# Side-chain edits in a minibinder against thioredoxin-dependent peroxiredoxin

The starting design is an 87-residue minibinder with two helices and four strands. It sits with its strands and adjoining loops against a thioredoxin-dependent peroxiredoxin, an enzyme that reduces peroxides. All structures and binding outcomes described here are computed predictions, and none comes from an assay.

Target sequence: MSRPSEGEPAPHFELTADDGSPVSNESLAGKRYVLYFYPKDDTPGCTTQACSLRDNFGRVMATGIEVFGVSPDSVKSHVKFREKYGLPYRLLADLGHQVADAFGVWVEKSFAGKTYKGVERSSFIIGPDGRIEHVLARVKPIEHVDLVLEALAS

Starting binder sequence: ESPEELAEEAGLVSLIMGDDDDSYSISIEDKDEKSLASFRLKRDPENNTYIVSYKRPYARGAFSVEKEIGMQAFENVVKRFIRRNYL

Folding the sequences together gives this model.
Amino acid sequence: MSRPSEGEPAPHFELTADDGSPVSNESLAGKRYVLYFYPKDDTPGCTTQACSLRDNFGRVMATGIEVFGVSPDSVKSHVKFREKYGLPYRLLADLGHQVADAFGVWVEKSFAGKTYKGVERSSFIIGPDGRIEHVLARVKPIEHVDLVLEALAS
Amino acid sequence: ESPEELAEEAGLVSLIMGDDDDSYSISIEDKDEKSLASFRLKRDPENNTYIVSYKRPYARGAFSVEKEIGMQAFENVVKRFIRRNYL
């Protein structure tokens, strides 16, 4: 499945956040938010991305946008990751990678001749009407926060 | 026999991840999601080779580095760990 395009309704999701709260299209109706997909908690790239967001969170909050990180990790793993690095936003547990698949970011990848399935590091900015306003595909960790802020300013 | 198949044979869960184009990891967990080990094959751009590292849950920050290994040798490291400790 390909990633949904800008202007399309965001795929349905209902996930448990690290604080135990449910987060879904329905609970976020009327809000603008970033749903950023990453491969796994507490790995170098994912930590760089999360810490960059943390370190710039004042600028992100000034836009009025909410932020959620999404990975196939459990709620328990997300609690540890958020606490270890002091992340100021919630992480959503996509057990079984079903939401990543619905967003077209559960993809075939390769490394050193080995193929495997994994999460493509991509972000979606979703508007109050539940439609995708921006797609940030194949994001490099260090570039993520600037790309989000640029998208929101455009 | 892949590391994933061997892990399954041992009653373990293997998780494969990549960090974009920089590394490839295999994490081994028990059925309760307890981390038993994590093995990473990282690209070494200075020598156009790969560096393997690993971490066990009870060891803090220690990594063993074996330069100039490929995917097959990396998978053999993971399989030896599984056979030695769980089979």

Target residues are labelled as such throughout, and all others belong to the binder. One part of the starting interface centres on the aromatic rings of target Phe111 and Tyr116. Tyr24, Leu41, Arg43, Tyr50 and Met71 gather around target Phe111, while Ile16 and Tyr24 rest on target Tyr116. Beside them, Glu75 forms a salt bridge with target Lys114.

The other part is more polar. The loop residues Asp19 and Asp20 both pair with target Arg121, and Asp19 also hydrogen-bonds to the backbone of target Gly45. Met17 lies against target Lys40. Each step edits the incumbent, meaning the best design so far, and is ranked against it.

Step 1. Gly18→Phe + Arg40→Glu + Tyr50→Ala ranks far worse than the starting design, which remains the incumbent. Gly18 sits in a loop just within reach of target Pro39, Lys109 and Tyr116, and Arg40 in strand 3 grazes target Pro44. Tyr50 in strand 4 covers target Phe111 and Ala112. The variant cannot be placed reliably on the target. A ring may not fit where glycine was, and alanine gives up most of the tyrosine's packing surface, but neither effect is separated from the charge reversal.

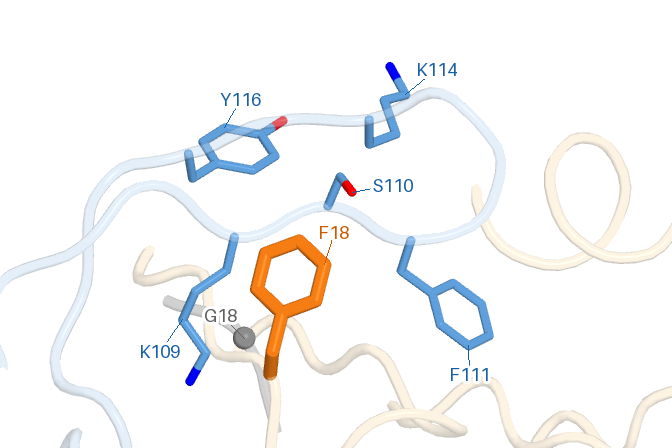
Gly18→Phe is shown near target Lys109, Phe111 and Tyr116, with the old side chain in gray, the new one in orange and target residues in blue. Only one of the repeated predictions is pictured each time, with dashes for its possible hydrogen bonds; the description keeps to bonds found in a majority of the models.

Step 2. Gly18→Ala + Asp20→Glu + Leu41→Phe is predicted to diminish binding sharply and is dropped. All three edits add bulk: to the loop glycine, to the acid paired with target Arg121, and to the strand 3 leucine against target Phe111. Crowding is a plausible cause, although there is no dependable model of the complex to confirm it.

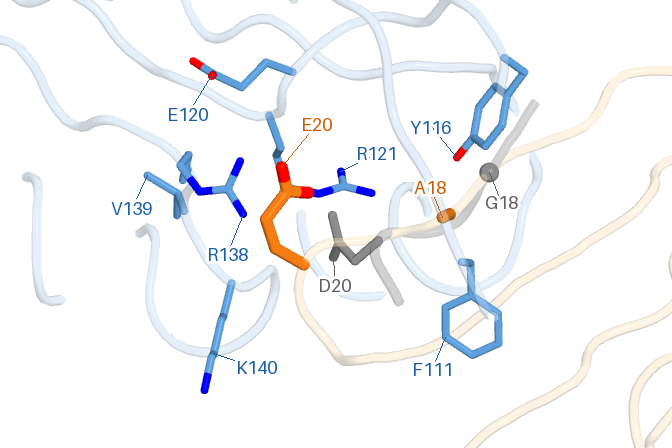
Asp20→Glu and Gly18→Ala appear with target residues including Phe111, Tyr116 and Arg121.

Step 3. For Asp21→Tyr + Tyr24→Phe + Glu75→Trp, the predicted effect is negative, and the incumbent stays. Loop residue Asp21 only brushes target Phe111, whereas Tyr24 in strand 2 nestles among target Phe111, Lys114 and Tyr116. The edits remove that tyrosine's hydroxyl and two acids, including the helix 2 partner of target Lys114. Any of these losses could matter, and the variant's position is too uncertain to tell.

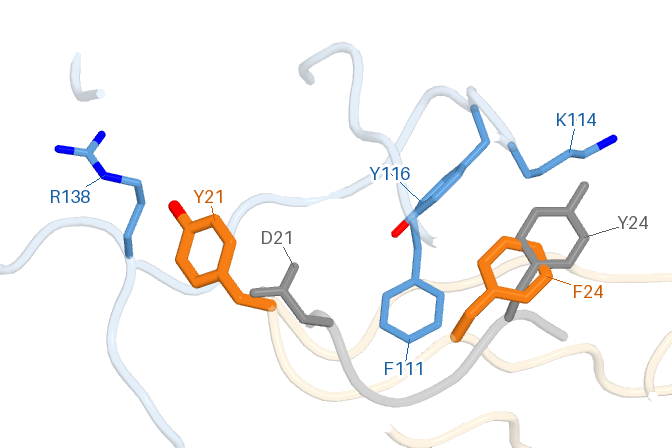
Tyr24→Phe and Asp21→Tyr are drawn with target Phe111, Lys114, Tyr116 and Arg138.

Step 4. Ile16→Arg + Asp21→Leu ranks far worse and is not kept. In the incumbent, Ile16 in strand 1 offers a nonpolar surface to target Tyr116. The variant has no well-defined binding mode. Adding a base while removing an acid may be unfavorable near the target's lysines and arginine.

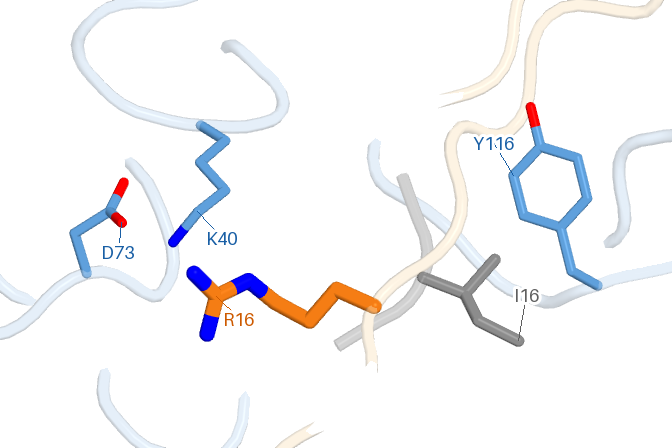
Ile16→Arg is shown with target Lys40, Asp73 and Tyr116, with the variant laid onto the earlier design's pose.

Step 5. Glu4→His leaves the ranking about the same, so the incumbent holds. Glu4 in helix 1 has only marginal contact with target Lys114, and histidine makes no lasting contact at all. Elsewhere, target Lys40 gains packing from Leu15 and a salt bridge from Glu29, without a net benefit. Position 4 appears peripheral.

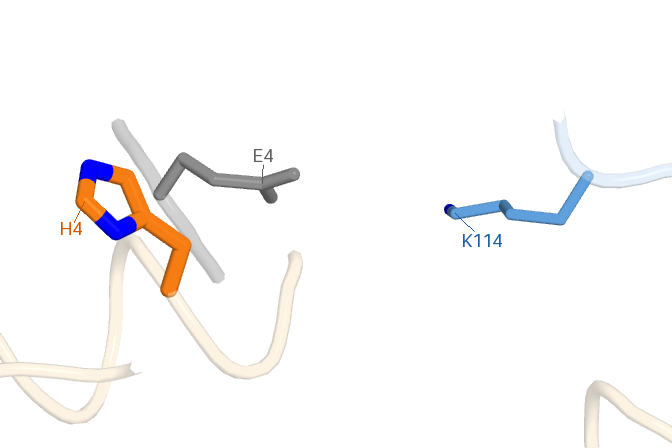
Glu4→His is drawn with target Lys114.

Step 6. The predicted effect of Glu4→Ala + Leu41→Lys is strongly negative, and the pair is discarded. No reliable complex emerges. Since position 4 tolerates histidine, the likelier cause is Lys41, which puts a charge where leucine lay against the ring of target Phe111.

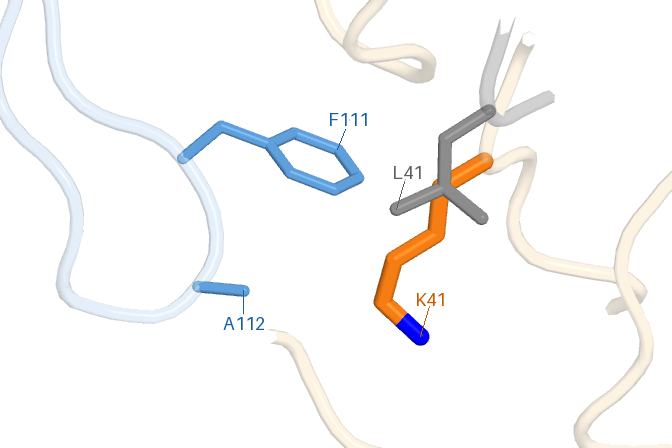
Leu41→Lys appears beside target Phe111 and Ala112.

Step 7. Ile16→Trp + Leu41→Glu + Glu75→Asp ranks far worse, leaving the incumbent in place. The edits enlarge the residue on target Tyr116, charge one on target Phe111 and shorten the acid that reaches target Lys114. The new contacts cannot be assigned with confidence. Variants carrying Phe, Lys and Glu at position 41 all fall steeply, which suggests a need for an aliphatic side chain, though each carries other edits too.

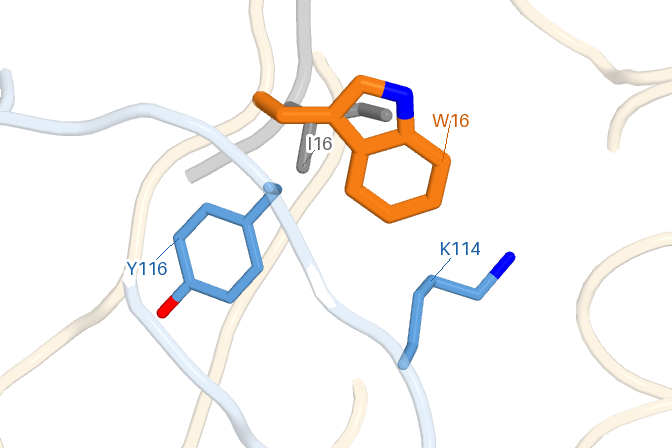
Ile16→Trp is shown with target Lys114 and Tyr116.

Step 8. Ile16→Val has an essentially neutral predicted effect and is not adopted. Valine rests on target Tyr116 as isoleucine does. Both are nonpolar, β-branched residues suited to a strand, and the extra carbon of isoleucine seems to add little.

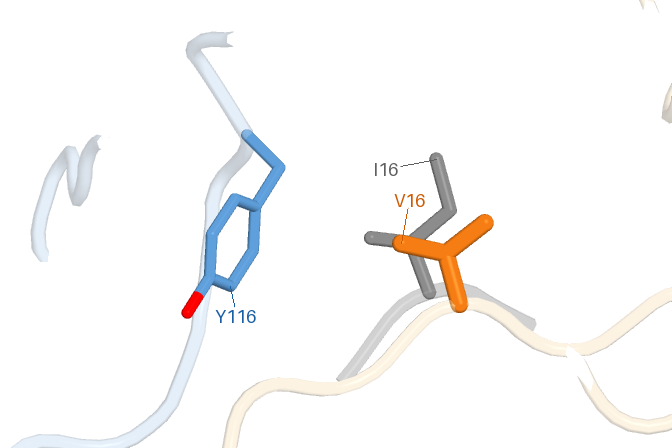
Ile16→Val is drawn beside target Tyr116.

Step 9. Asp19→Val + Met71→Phe is predicted to diminish binding, and neither edit is kept. Val19 touches target Thr43 and has a backbone hydrogen bond with target Arg121, but lacks the aspartate's salt bridge to that residue and its bond to target Gly45. Asp20 loses its salt bridge as well. In helix 2, Phe71 keeps contact with target Ala112 and Lys114 but not target Phe111. New links from Gly18 to target Lys109 and from Glu29 to target Lys40 do not make up the difference. Loss of the carboxylate is a reasonable explanation, though Phe71 may contribute.

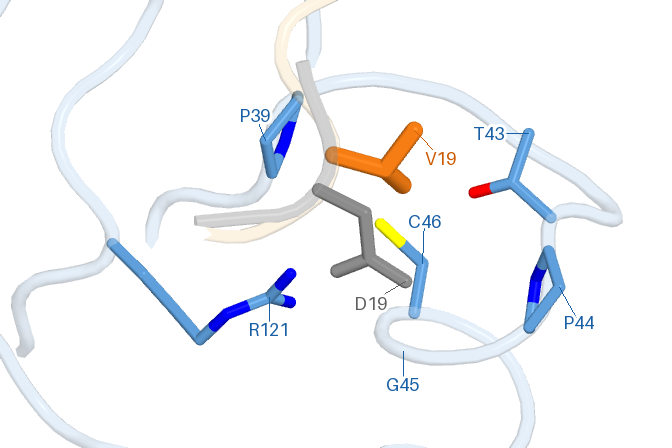
Asp19→Val appears among target residues including Thr43, Gly45, Cys46 and Arg121.

Step 10. Ser27→Tyr ranks better and gives a new incumbent. Ser27 in strand 2 makes no stable contact with the target, whereas tyrosine lies against target Lys40 and Thr43. As the only edit, it accounts for the gain. The ring probably spans a gap that serine cannot, meeting the nonpolar parts of both target residues.

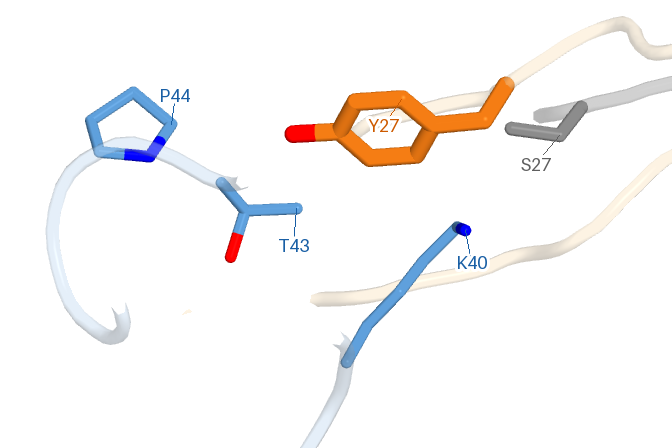
Ser27→Tyr is shown with target Lys40, Thr43 and Pro44.

Step 11. Glu4→Asp + Met17→Ile is predicted to boost binding, and both edits are carried forward. In the Tyr27 design, Met17 in strand 1 spreads over target Pro39, Lys40 and Thr43. Ile17 retains only target Lys40, and Asp4 has no persistent contact. Meanwhile, Asp19 gains hydrogen bonds to target Thr43 and the backbone of target Cys46, and settles against target Gly45. The more compact, strand-favoring isoleucine may help seat the neighbouring loop, but it is not tested alone.

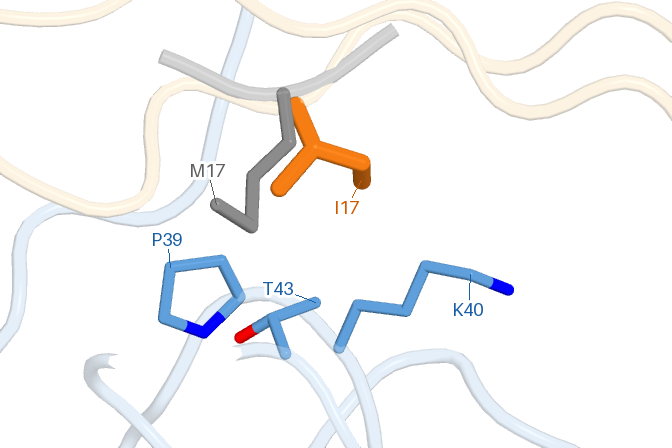
Met17→Ile is drawn with target Pro39, Lys40 and Thr43.

Step 12. With Asp20→Tyr + Ser23→Glu + Arg43→Asp, the predicted effect is positive, and the variant becomes the incumbent. Asp20 has no steady partner by this stage, while Tyr20 reaches target Gly45 and Pro141. Position 23 in strand 2 skims target Phe111 as serine, and target Tyr116 too as glutamate. Position 43 in strand 3 stays against target Phe111. The gain could reflect the new packing or the more negative net charge, which should complement the basic residues at this site.

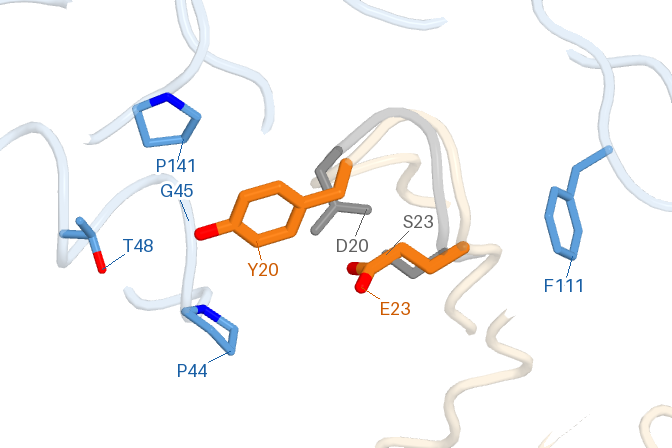
Asp20→Tyr and Ser23→Glu appear with target residues including Gly45, Phe111 and Pro141.

Step 13. Asp22→Leu + Glu33→Gln ranks far worse and is set aside. Direct contacts at these two loop positions do not explain the drop: residue 22 still grazes target Phe111, and residue 33 still hydrogen-bonds to target Ser74. Elsewhere, Tyr20 gains a bond to the backbone of target Val139, but Asp19 loses its bonds to target Thr43 and Cys46 and its packing with target Gly45. Asp22 may help shape the loop that carries Asp19, or the removal of two negative charges may itself be costly.

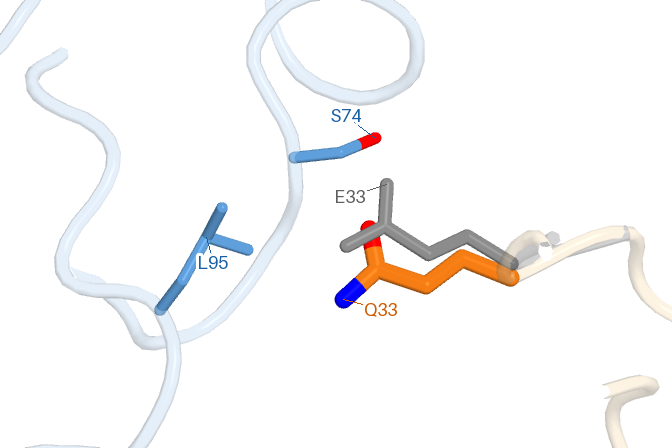
Glu33→Gln is shown with target Ser74 and Leu95, with the old binder laid onto the new pose.

Step 14. Asp22→Ile + Glu23→Gln + Glu75→Trp is predicted to diminish binding greatly, so the incumbent stands. Residues 22 and 23 remain at the fringe of target Phe111, and Trp75 trades the salt bridge with target Lys114 for packing. Asp19 again loses ground, giving up its hydrogen bonds to target Thr43 and Gly45 and its packing with the latter. Like step 13, this variant both makes position 22 nonpolar and removes negative charge, so the two explanations remain entangled.

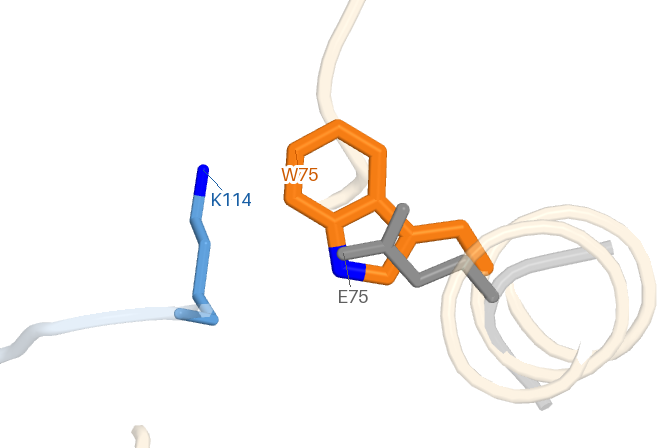
Glu75→Trp is drawn beside target Lys114.

Step 15. Ile16→Val + Tyr20→Glu ranks about level with the incumbent, which is retained. Valine again preserves the contact with target Tyr116. Glu20 keeps the tyrosine's contact with target Pro141 but not with target Gly45, suggesting that an aromatic ring is not required here.

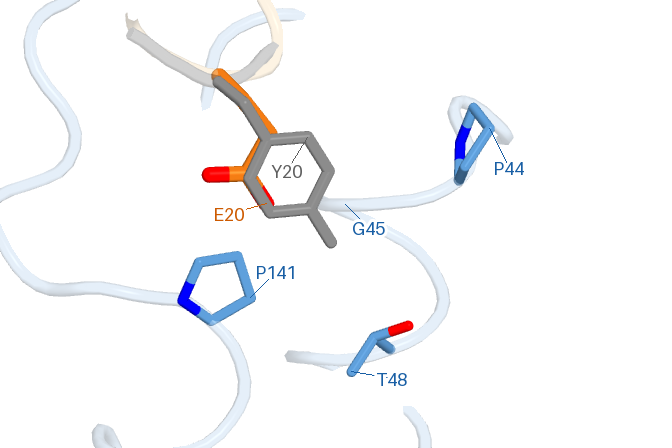
Tyr20→Glu appears with target Pro44, Gly45, Thr48 and Pro141.

Step 16. Tyr20→Ala leaves predicted binding essentially unchanged, and Tyr20 stays. Alanine reaches neither target Gly45 nor target Pro141, so that packing appears dispensable. The gain in step 12 therefore more probably comes from Glu23, Asp43 or the removal of Asp20 than from the tyrosine ring.

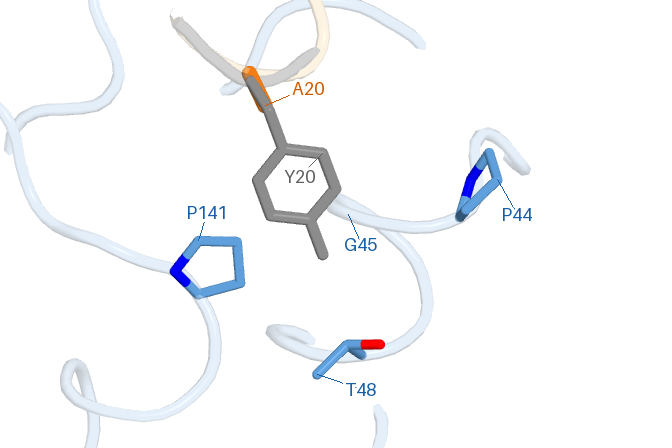
Tyr20→Ala is shown with target Pro44, Gly45, Thr48 and Pro141.

The best design overall is the incumbent from step 12, which carries Glu4→Asp + Met17→Ile + Asp20→Tyr + Ser23→Glu + Ser27→Tyr + Arg43→Asp. It ranks far better than the starting design, and its interface is predicted with confidence.

Final binder sequence: ESPDELAEEAGLVSLIIGDYDDEYSIYIEDKDEKSLASFRLKDDPENNTYIVSYKRPYARGAFSVEKEIGMQAFENVVKRFIRRNYL

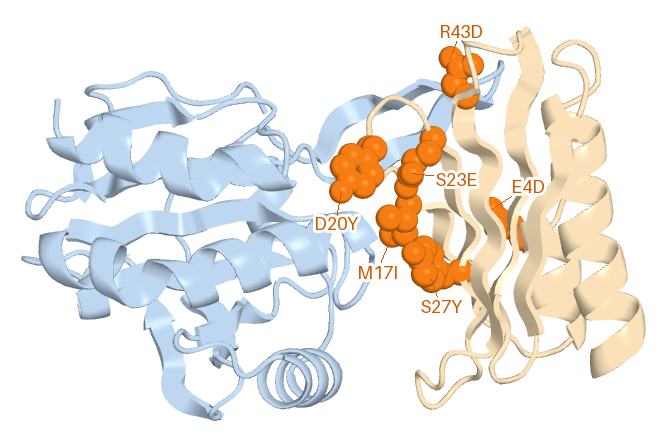
The whole final complex is shown with the target in pale blue, the binder in pale orange and the side chains that differ from the start as orange spheres.

Against this target, the predictions favor a binder that combines a polar anchor with nonpolar packing. The anchor is Asp19, which pairs with target Arg121 and hydrogen-bonds to target Thr43 and the backbone of target Gly45 and Cys46. Next to it, target Lys40 is covered by Leu15, Ile17 and Tyr27 and paired with Glu29. Tyrosine at position 27 has the most direct support, as the only gain from a single edit. Around target Phe111 and Tyr116, the favored design keeps a branched aliphatic residue at position 16, where Ile and Val serve about equally, along with Tyr24, Leu41 and Tyr50. Met71 and Glu75 engage target Lys114.

The predictions also lean toward keeping acids at positions 22, 23, 33 and 75, while position 20 accepts Tyr, Glu or Ala and position 4 seems to matter little. They disfavor variants that enlarge Gly18, put Arg or Trp at position 16, replace Leu41 with a charged or aromatic residue, or make Asp19 or Asp22 nonpolar. Because these cautions all rest on combined edits, each is an inference about its position.